# A helical minibinder on the sheet of a PTS transporter

A methionine lies exposed on a β-sheet of the PTS glucose-glucoside (Glc) family transporter from Mycoplasmopsis columbina, offering a flexible nonpolar side chain among serines and lysines. The starting design, a minibinder of 94 residues in four helices, settles over it. All structures and outcomes described here are model predictions; none comes from an experiment.

Target sequence: MKAKDKLLIGFYTVITLGLCWVYWKKQTKKKSIEEVKNQELPKYINLDELILLLGGKENIKSINSSLSNLKLEINNRSLVETKKLSELKYVSGIMAGDKKISLVVGDDATVIAKELSKKII

Starting binder: SYLPHFIAIYHVIQQVADELDDPEDRENVTKDLIDAVISVTKQLLNGESPKKTIRKFADKLDSIHKKYGLSDDGLEILNELMDLVYILMKMINN

Backbone model:
Amino acid sequence: MKAKDKLLIGFYTVITLGLCWVYWKKQTKKKSIEEVKNQELPKYINLDELILLLGGKENIKSINSSLSNLKLEINNRSLVETKKLSELKYVSGIMAGDKKISLVVGDDATVIAKELSKKII
Amino acid sequence: SYLPHFIAIYHVIQQVADELDDPEDRENVTKDLIDAVISVTKQLLNGESPKKTIRKFADKLDSIHKKYGLSDDGLEILNELMDLVYILMKMINN
Repeated sequence: MKAKDKLLIGFYTVITLGLCWVYWKKQTKKKSIEEVKNQELPKYINLDELILLLGGKENIKSINSSLSNLKLEINNRSLVETKKLSELKYVSGIMAGDKKISLVVGDDATVIAKELSKKII
Repeated sequence: SYLPHFIAIYHVIQQVADELDDPEDRENVTKDLIDAVISVTKQLLNGESPKKTIRKFADKLDSIHKKYGLSDDGLEILNELMDLVYILMKMINN
């Protein structure tokens, strides 16, 4: 039995037990953050600041979104202010590759991508 | 139900491992990703801040991306995993 197969069995077992416990904990948990579905860009999101931290309009090759991520193709990664991007209130995380950068922005991902695309032409 | 969701998470973890040629790296990245998912789930269940917890997970994924030298295609697969964990966070907190 290969090591990958052993990890698979262990992972499935842990996840199955975790699912049962998560269900019961959810029944007793009171803390909940309101869910926001936005078709409009939140007022606290400054697109000009975002563009500047991404190295300017010329540095952004493409813009896409997923459920929770703003996905960007970048011409020159050295122009991207990664630390400052991670400090933005609406950015929960960054995953940066050679020419792609993903910003975890949550429920606003689609509206940010849409409005950012309008600004970049 | 949570079970199909965690099955989807496992499937995406396998896709990340498939980006690597070395069998030892495939095994190790799989373990690192499973450990990361278990950790984020525990943190969310313990009532830790969703934003801080998501940040820790995203930082761990970025670290794993660099540790194993994954391509930008590997980053796209990690984006899928991030989305699944984001959904998990919403399921736990709703």

That methionine is target Met95. Binder helices 3 and 4 cover it and the neighboring strands and loops, while helices 1 and 2 meet the target's hydrophobic N-terminal segment. Each variant is built on, and compared with, the current lead, which is initially the starting design.

## The N-terminal segment and the rim of the sheet

The first variant changes binder phenylalanine 6 to leucine and glycine 47 to alanine. Phe6, in helix 1, rests against target Ile15 and Leu19; Gly47 is in a loop with no lasting target contact. The variant ranks about level with the current lead. Leu6 reaches only Ile15, suggesting that the ring's contact with Leu19 is dispensable.

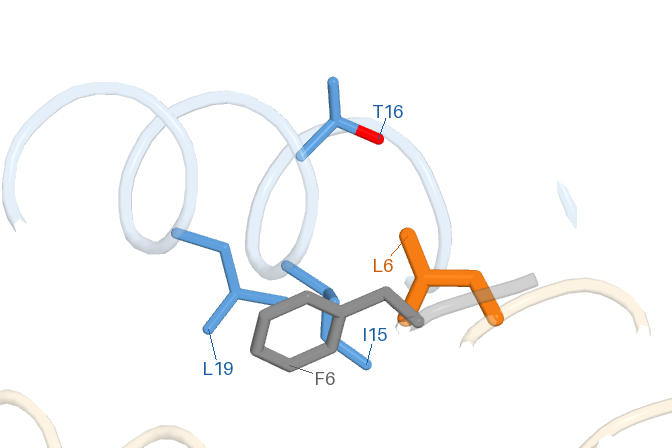
Binder phenylalanine 6 (gray) to leucine (orange), with target Ile15, Thr16 and Leu19 in blue. Throughout, dashed lines are the polar contacts of just the one model drawn; the discussion ignores those that don't recur across predictions.

Next come asparagine 46 to aspartate, off the interface in helix 2, and arginine 55 to histidine, in helix 3. Arg55 hydrogen-bonds to the target backbone at Ser86 and Val91 and leans on Ser92. Predicted affinity hardly moves. His55 bonds to the backbone of Ser92 instead, which may compensate for its shorter reach.

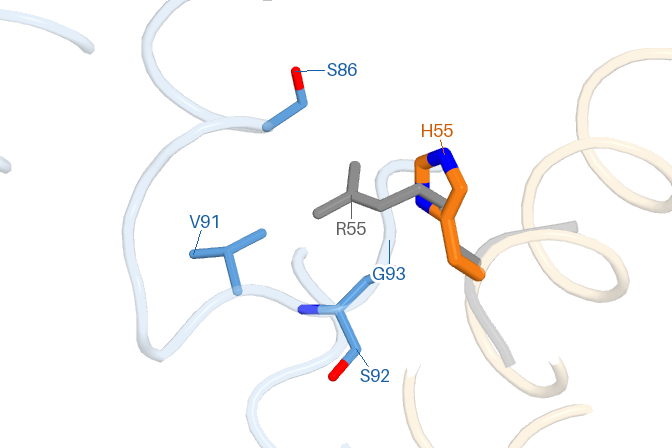
Arginine 55 to histidine, beside target Ser86, Val91 and Ser92.

Histidine 65 to asparagine is paired with glutamate 76 to aspartate. His65, in helix 3, grazes target Ala96 and Gly97, while Glu76, in helix 4, forms salt bridges with target Lys71 and Lys100. The predicted effect is neutral. Asn65 bonds to the Ala96 backbone and Asp76 keeps the salt bridges, probably because flexible lysines can follow a shorter acid.

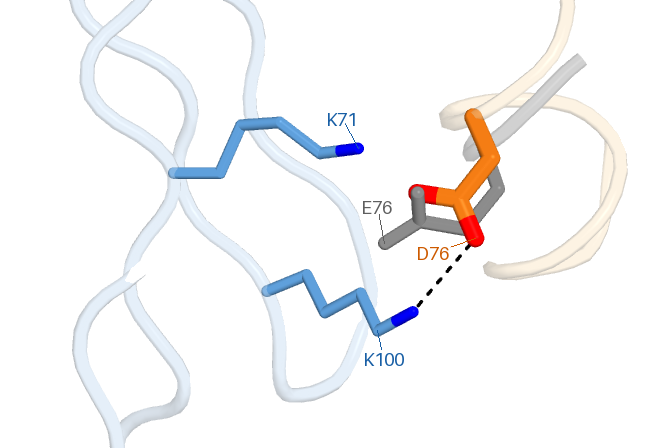
Glutamate 76 to aspartate, with target Lys71 and Lys100.

## Helix 4 across the strands and loops

Aspartate 18 to serine, at a noncontacting position in helix 1, accompanies tyrosine 86 to arginine. Tyr86 lies against target Ser68 and Gly106 and hydrogen-bonds to the side chain and backbone of Asp107. Predicted affinity falls sharply. Arg86 bonds to Ser68 and forms a salt bridge with Asp107, but loses Gly106 and the backbone bond. Complementary charge seems a poor substitute for the ring's fit.

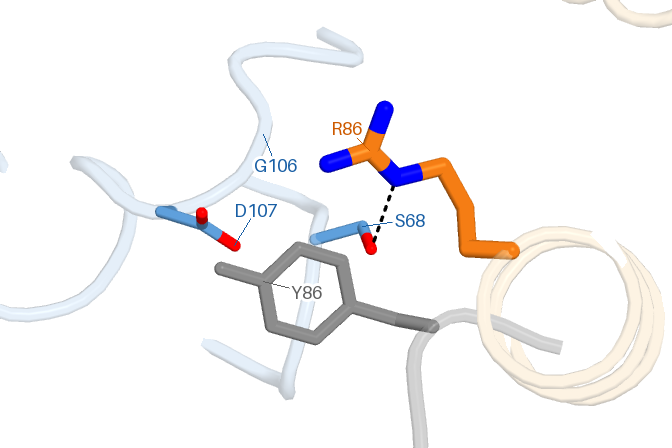
Tyrosine 86 to arginine, near target Ser68, Gly106 and Asp107.

Another variant takes leucine 75 to phenylalanine and aspartate 83 to methionine. Leu75 nestles against target Met95 and Lys100; Asp83 hydrogen-bonds to target Ser66, Ser68 and Asn69. The pair ranks far lower. Phe75 spreads over more of the sheet as the binder shifts, while Met83 merely touches target Leu67. The lost polar network, the bulky ring or both could be responsible.

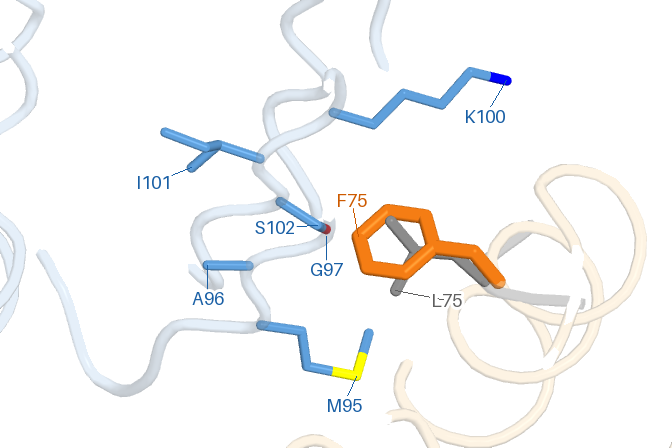
Leucine 75 to phenylalanine near target Met95, Lys100 and Ser102, with the old binder overlaid on the new pose.

Glycine 47 to aspartate, in the noncontacting loop, comes with tyrosine 86 to threonine, which removes the ring beside target Ser68, Gly106 and Asp107. The predicted effect is strongly negative. Thr86 bonds to Ser68 but appears too short to reach the others. Like arginine, it gives up Gly106 and the Asp107 backbone, a plausible shared cause.

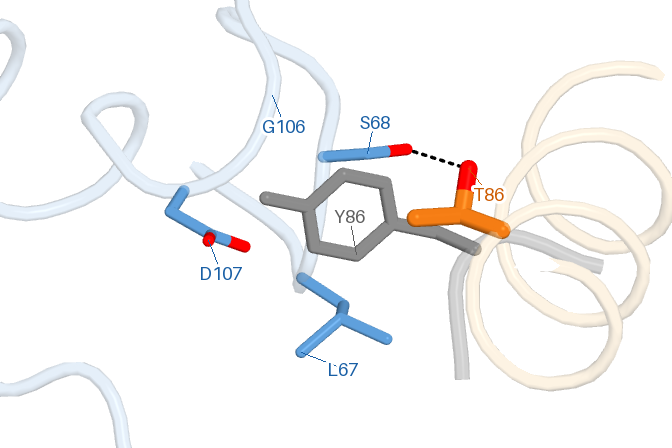
Tyrosine 86 to threonine, with target Leu67, Ser68, Gly106 and Asp107.

Midway along helix 4, asparagine 79 to tryptophan joins methionine 82 to valine. Asn79 bonds to target Ser102, touches Lys71 and uses its backbone to bond to Asn69; Met82 covers target Met95 and Val104. The combination is predicted to diminish binding greatly. Val82 keeps those partners, whereas Trp79 touches more of the sheet but forfeits the Ser102 bond. Helix 3 also loses contacts with target Gly93 and Ala96, so the indole may wedge the surfaces apart.

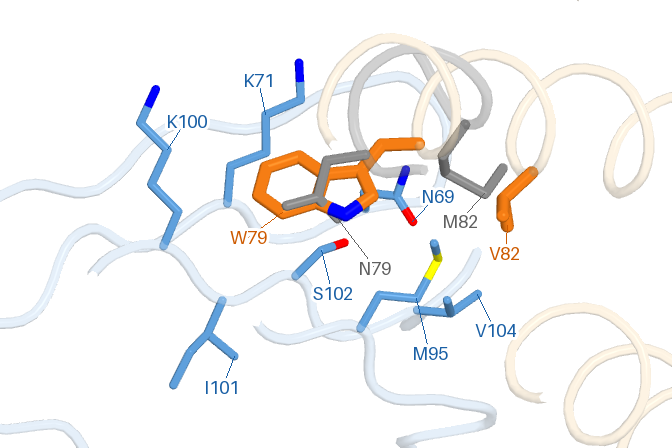
Asparagine 79 to tryptophan and methionine 82 to valine, over target Lys71, Met95, Ser102 and Val104.

## Helix 1 and the loops flanking the sheet

Tyrosine 10 to lysine is combined with lysine 51 to histidine. Tyr10, in helix 1, lies on target Leu8 and Phe11, and Lys51, in helix 3, bonds to the backbone of target Lys89. This variant ranks much lower. Lys10 finds no stable partner, and His51 switches to target Ser92. A charge probably suits the oily patch poorly, though the change at 51 may contribute.

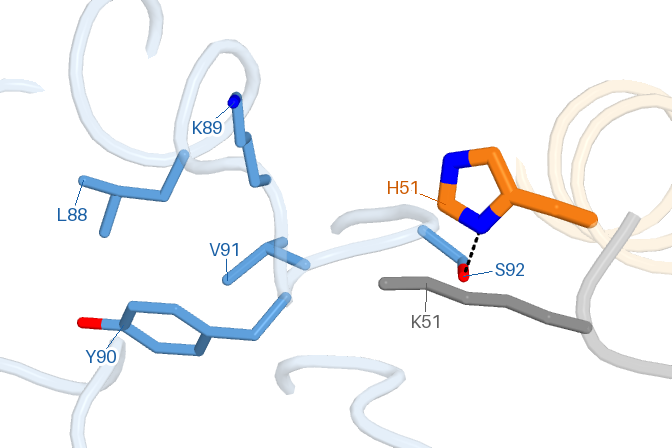
Lysine 51 to histidine, alongside target Lys89, Val91 and Ser92.

The next replacements are aspartate 83 to histidine and lysine 90 to glutamate, both in helix 4. Asp83 engages the target from Ser66 to Asn69, and Lys90 pairs with target Asp107. Predicted affinity falls steeply. No reliable bound arrangement emerges, so new contacts cannot be assigned. Disrupted serine bonds and repulsion from Asp107 are reasonable guesses.

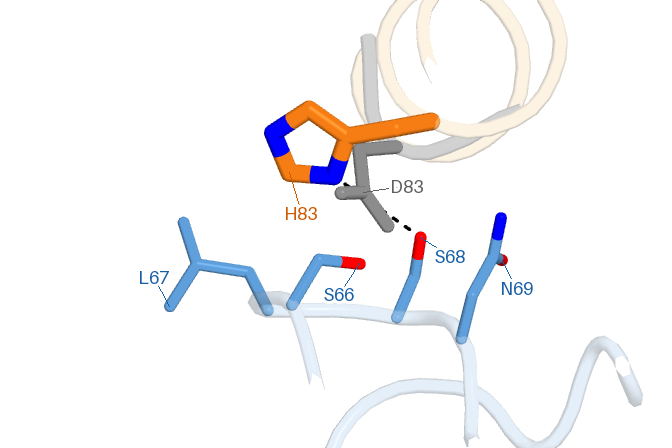
Aspartate 83 to histidine, with target Ser66, Leu67, Ser68 and Asn69.

Near the start of helix 4, aspartate 72 to asparagine accompanies leucine 75 to isoleucine. Asp72 bonds to the target backbone at Asp98 and Lys99, while Leu75 meets Met95 and Lys100. The result ranks far below the current lead. Asn72 still touches Lys100 but loses the bonds, and Ile75 only brushes target Gly97. An amide may hold the loop less well than a carboxylate, and isoleucine's earlier branch may misplace its bulk.

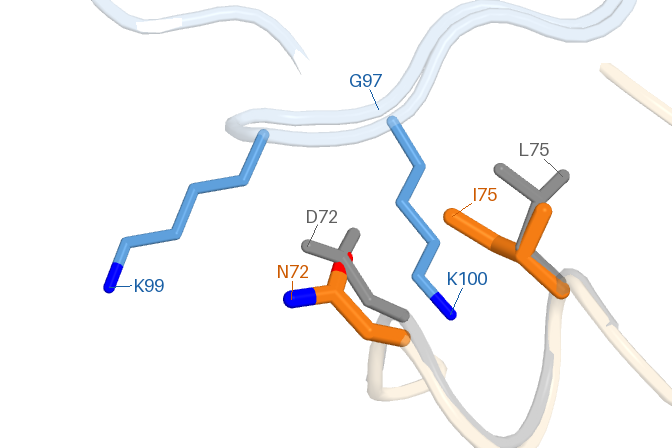
Aspartate 72 to asparagine and leucine 75 to isoleucine near target Gly97, Lys99 and Lys100, with the old binder overlaid on the new pose.

Glutamate 19 to glutamine, outside the interface in helix 1, is tried with histidine 65 to lysine, where the ring skims target Ala96 and Gly97. The ranking is essentially unchanged. Lys65 settles more fully against the same residues, so extra contact at this edge appears to offer little.

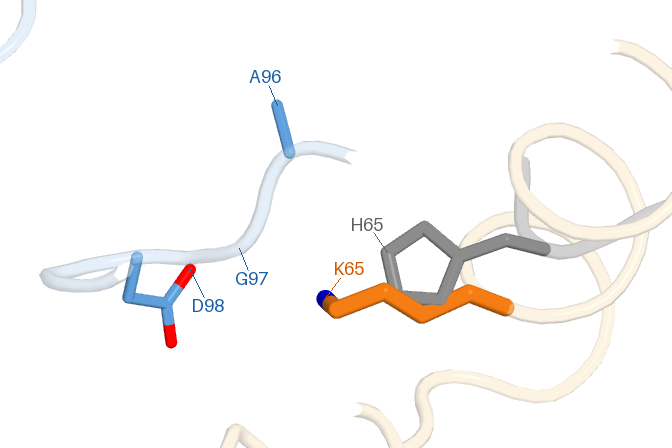
Histidine 65 to lysine, beside target Ala96, Gly97 and Asp98.

Within helix 1, leucine 3 to valine joins tyrosine 10 to arginine. Leu3 lightly touches target Thr16 and Leu19, and Tyr10 covers Leu8 and Phe11. The predicted effect is negative. Val3 grazes target Leu17, while Arg10, like lysine before it, holds no contact. Loss of aromatic packing is again a likely reason, although neither variant isolates it.

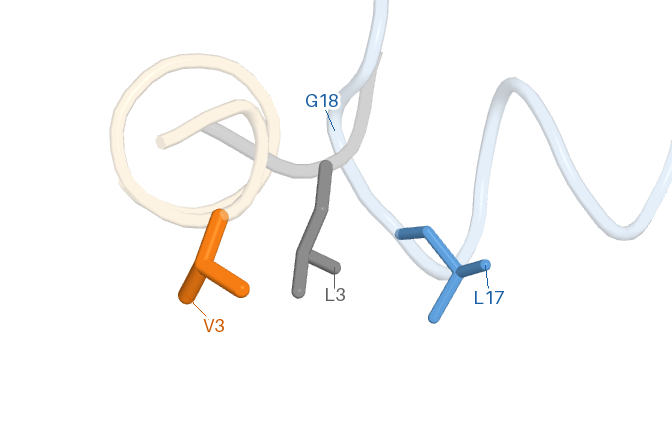
Leucine 3 to valine near target Leu17 and Gly18, with the old binder overlaid on the new pose.

## The center of the sheet

Asparagine 46 to leucine, away from the target, is paired with leucine 75 to alanine, trimming the side chain that meets target Met95 and Lys100. Binding is predicted to diminish severely. The binder can no longer be placed with confidence. Since position 46 accepts aspartate in an earlier variant, a gap over Met95 is the likelier explanation.

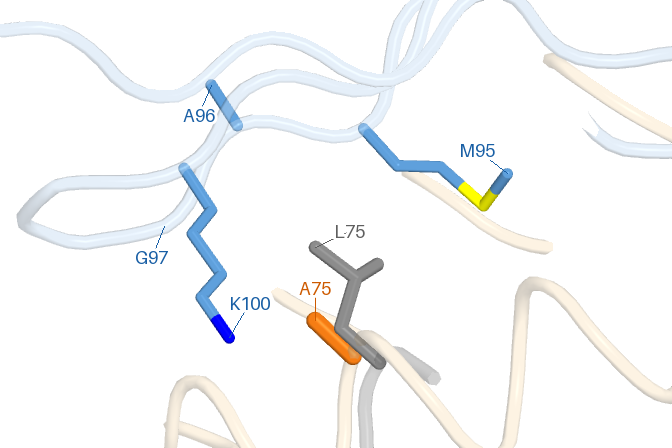
Leucine 75 to alanine, with target Met95, Ala96, Gly97 and Lys100.

Lysine 42 to asparagine, at a noncontacting position in helix 2, comes with asparagine 79 to aspartate, where the old residue meets target Asn69, Lys71 and Ser102. Predicted affinity rises, and both replacements pass into the current lead. Asp79 preserves the hydrogen bonds to Asn69 and Ser102, and no new contact explains the gain. Negative charge near target Lys71 and Lys100 may help, though no salt bridge from Asp79 appears and Asn42 could contribute.

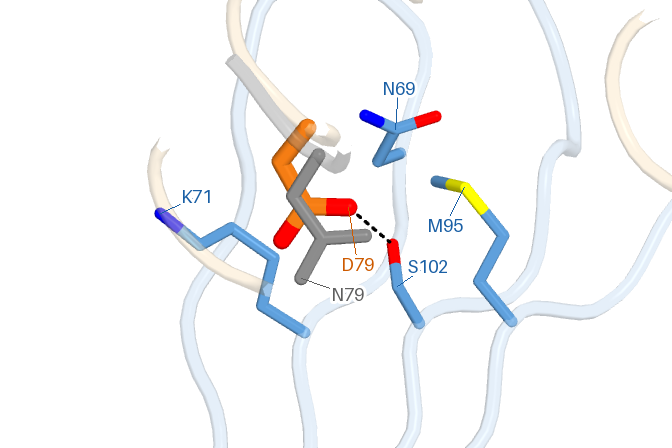
Asparagine 79 to aspartate, among target Asn69, Lys71, Met95 and Ser102.

## The margins of the interface

Tyrosine 2 to asparagine and isoleucine 9 to methionine both alter helix 1. In the current lead, Tyr2 just brushes target Thr16, Leu19 and Cys20, and Ile9 has no regular target partner. Predicted affinity stays about the same. Asn2 makes glancing contact with target Cys20 and Tyr23, consistent with a loosely engaged helix tip.

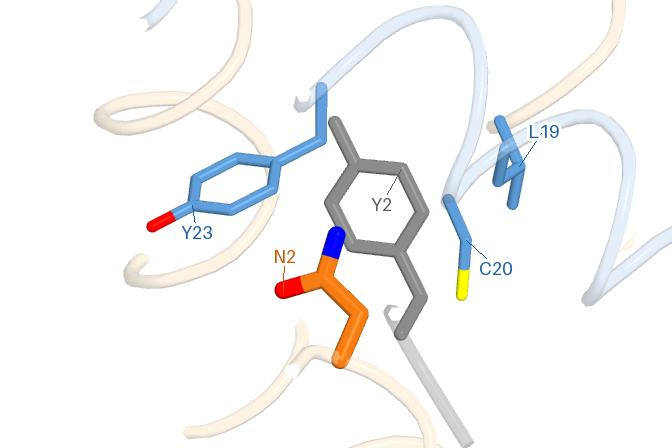
Tyrosine 2 to asparagine near target Leu19, Cys20 and Tyr23, with the old binder overlaid on the new pose.

Leucine 45 to phenylalanine is combined with histidine 65 to leucine. Leu45, in helix 2, has no persistent target contact in the current lead, and His65 skims target Ala96 and Gly97. The pair is predicted to boost binding, and this variant becomes the current lead. Neither new side chain gains a partner. The binder shifts, however: its Arg55 now bonds to the backbone of target Ser92, and its Asp72 and Tyr86 press against target Lys99 and Asp107, respectively. The benefit may be indirect, through better seating, and cannot be assigned to either replacement.

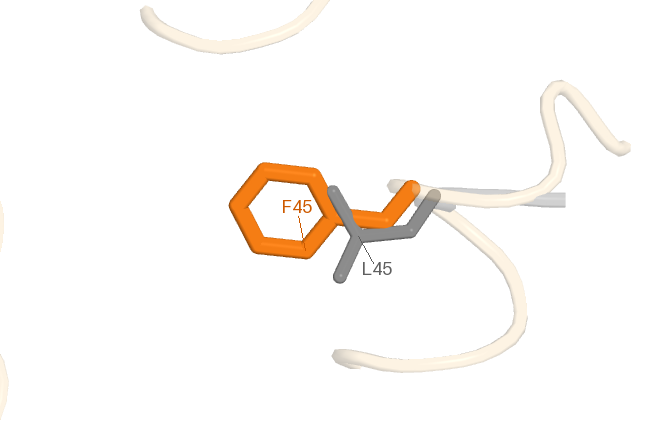
Leucine 45 to phenylalanine, with the old binder overlaid on the new pose and no target residue near enough to show.

## Helices 1 and 4, from the sheet to the tryptophans

Leucine 75 to asparagine and isoleucine 87 to threonine make helix 4 more polar. Leu75 contacts target Met95 and Lys100, while Ile87 rests on target Trp24 and Leu67. The variant ranks far lower. Asn75 trades its packing for a bond to the Lys100 backbone, and Thr87 retains only Trp24. The new bond apparently cannot repay the lost nonpolar contact.

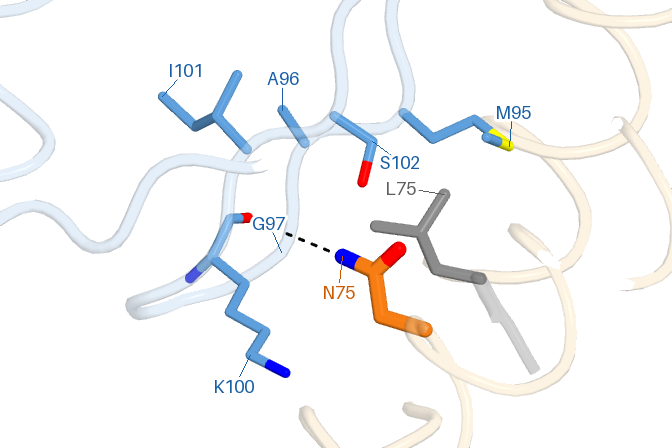
Leucine 75 to asparagine, facing target Met95, Gly97, Lys100 and Ser102.

Histidine 11 to isoleucine accompanies lysine 60 to serine. His11, in helix 1, grazes target Leu17; Lys60, in helix 3, is off the interface. There is no appreciable change in rank. Ile11 lies against target Leu17 and Trp21, and binder Ala8 meets target Trp24. These added contacts leave the flat result unexplained, and neither replacement is kept.

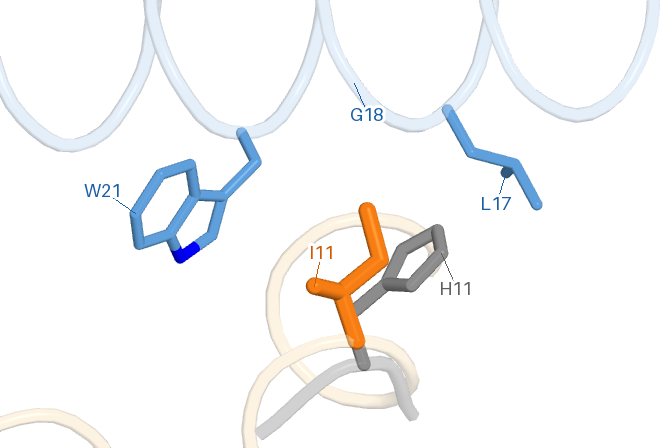
Histidine 11 to isoleucine, beside target Leu17, Gly18 and Trp21.

Alanine 8 to lysine is tried with tyrosine 86 to arginine. Ala8, in helix 1, lightly touches target Trp21, while Tyr86 fits against target Ser68, Gly106 and Asp107. Predicted affinity falls. Lys8 has no stable partner, and Arg86 again forms a salt bridge with Asp107 while losing Gly106 and the backbone bond. Binder Met82 also leaves target Met95. The recurring loss with different companion replacements suggests that the tyrosine itself matters.

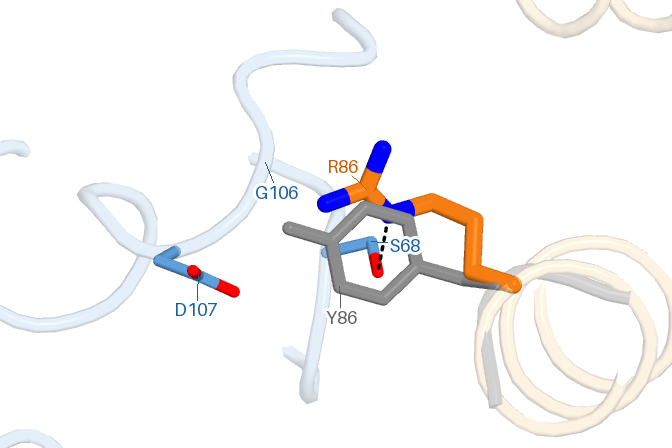
Tyrosine 86 to arginine near target Ser68, Gly106 and Asp107, with the old binder overlaid on the new pose.

## The interface as a whole

The best design overall carries lysine 42 to asparagine, leucine 45 to phenylalanine, histidine 65 to leucine and asparagine 79 to aspartate. It ranks far higher than the starting design, and its interface is predicted with confidence.

Final binder: SYLPHFIAIYHVIQQVADELDDPEDRENVTKDLIDAVISVTNQLFNGESPKKTIRKFADKLDSILKKYGLSDDGLEILDELMDLVYILMKMINN

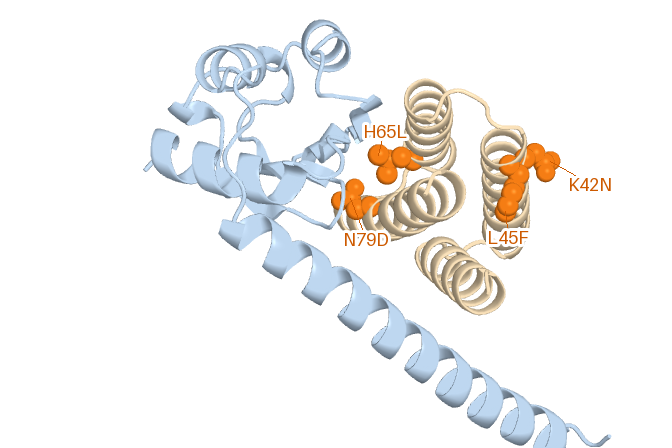
The final complex, with the target in pale blue, the binder in pale orange and side chains that differ from the start as orange spheres.

The predictions favor a binder whose helix 4 fits closely over target Met95. Binder Leu61, Leu75 and Met82 supply the nonpolar cover, and every variant that replaces Leu75, whether with a larger, smaller, differently branched or polar residue, ranks far lower. Acids are favored around this center: Asp72 for the target backbone at Asp98 and Lys99, glutamate or aspartate at 76 for target Lys71 and Lys100, Asp79 for target Ser102, and Asp83 for target Ser66 and Ser68. Farther along, the preferred arrangement has Tyr86 against target Gly106 and Asp107, Lys90 paired with that aspartate, and nonpolar Ile87 on target Trp24 and Leu67.

Binder positions 2, 6, 11, 55 and 65 tolerate the replacements tried, and changes at the margins may improve how the binder sits. Because all replacements come in pairs, individual preferences remain inferences. Within that limit, the predictions argue against great bulk at 79, removing the acids at 72 and 83, placing positive charge at 10 where it faces a hydrophobic patch, and trading well-fitted packing for an extra hydrogen bond or salt bridge.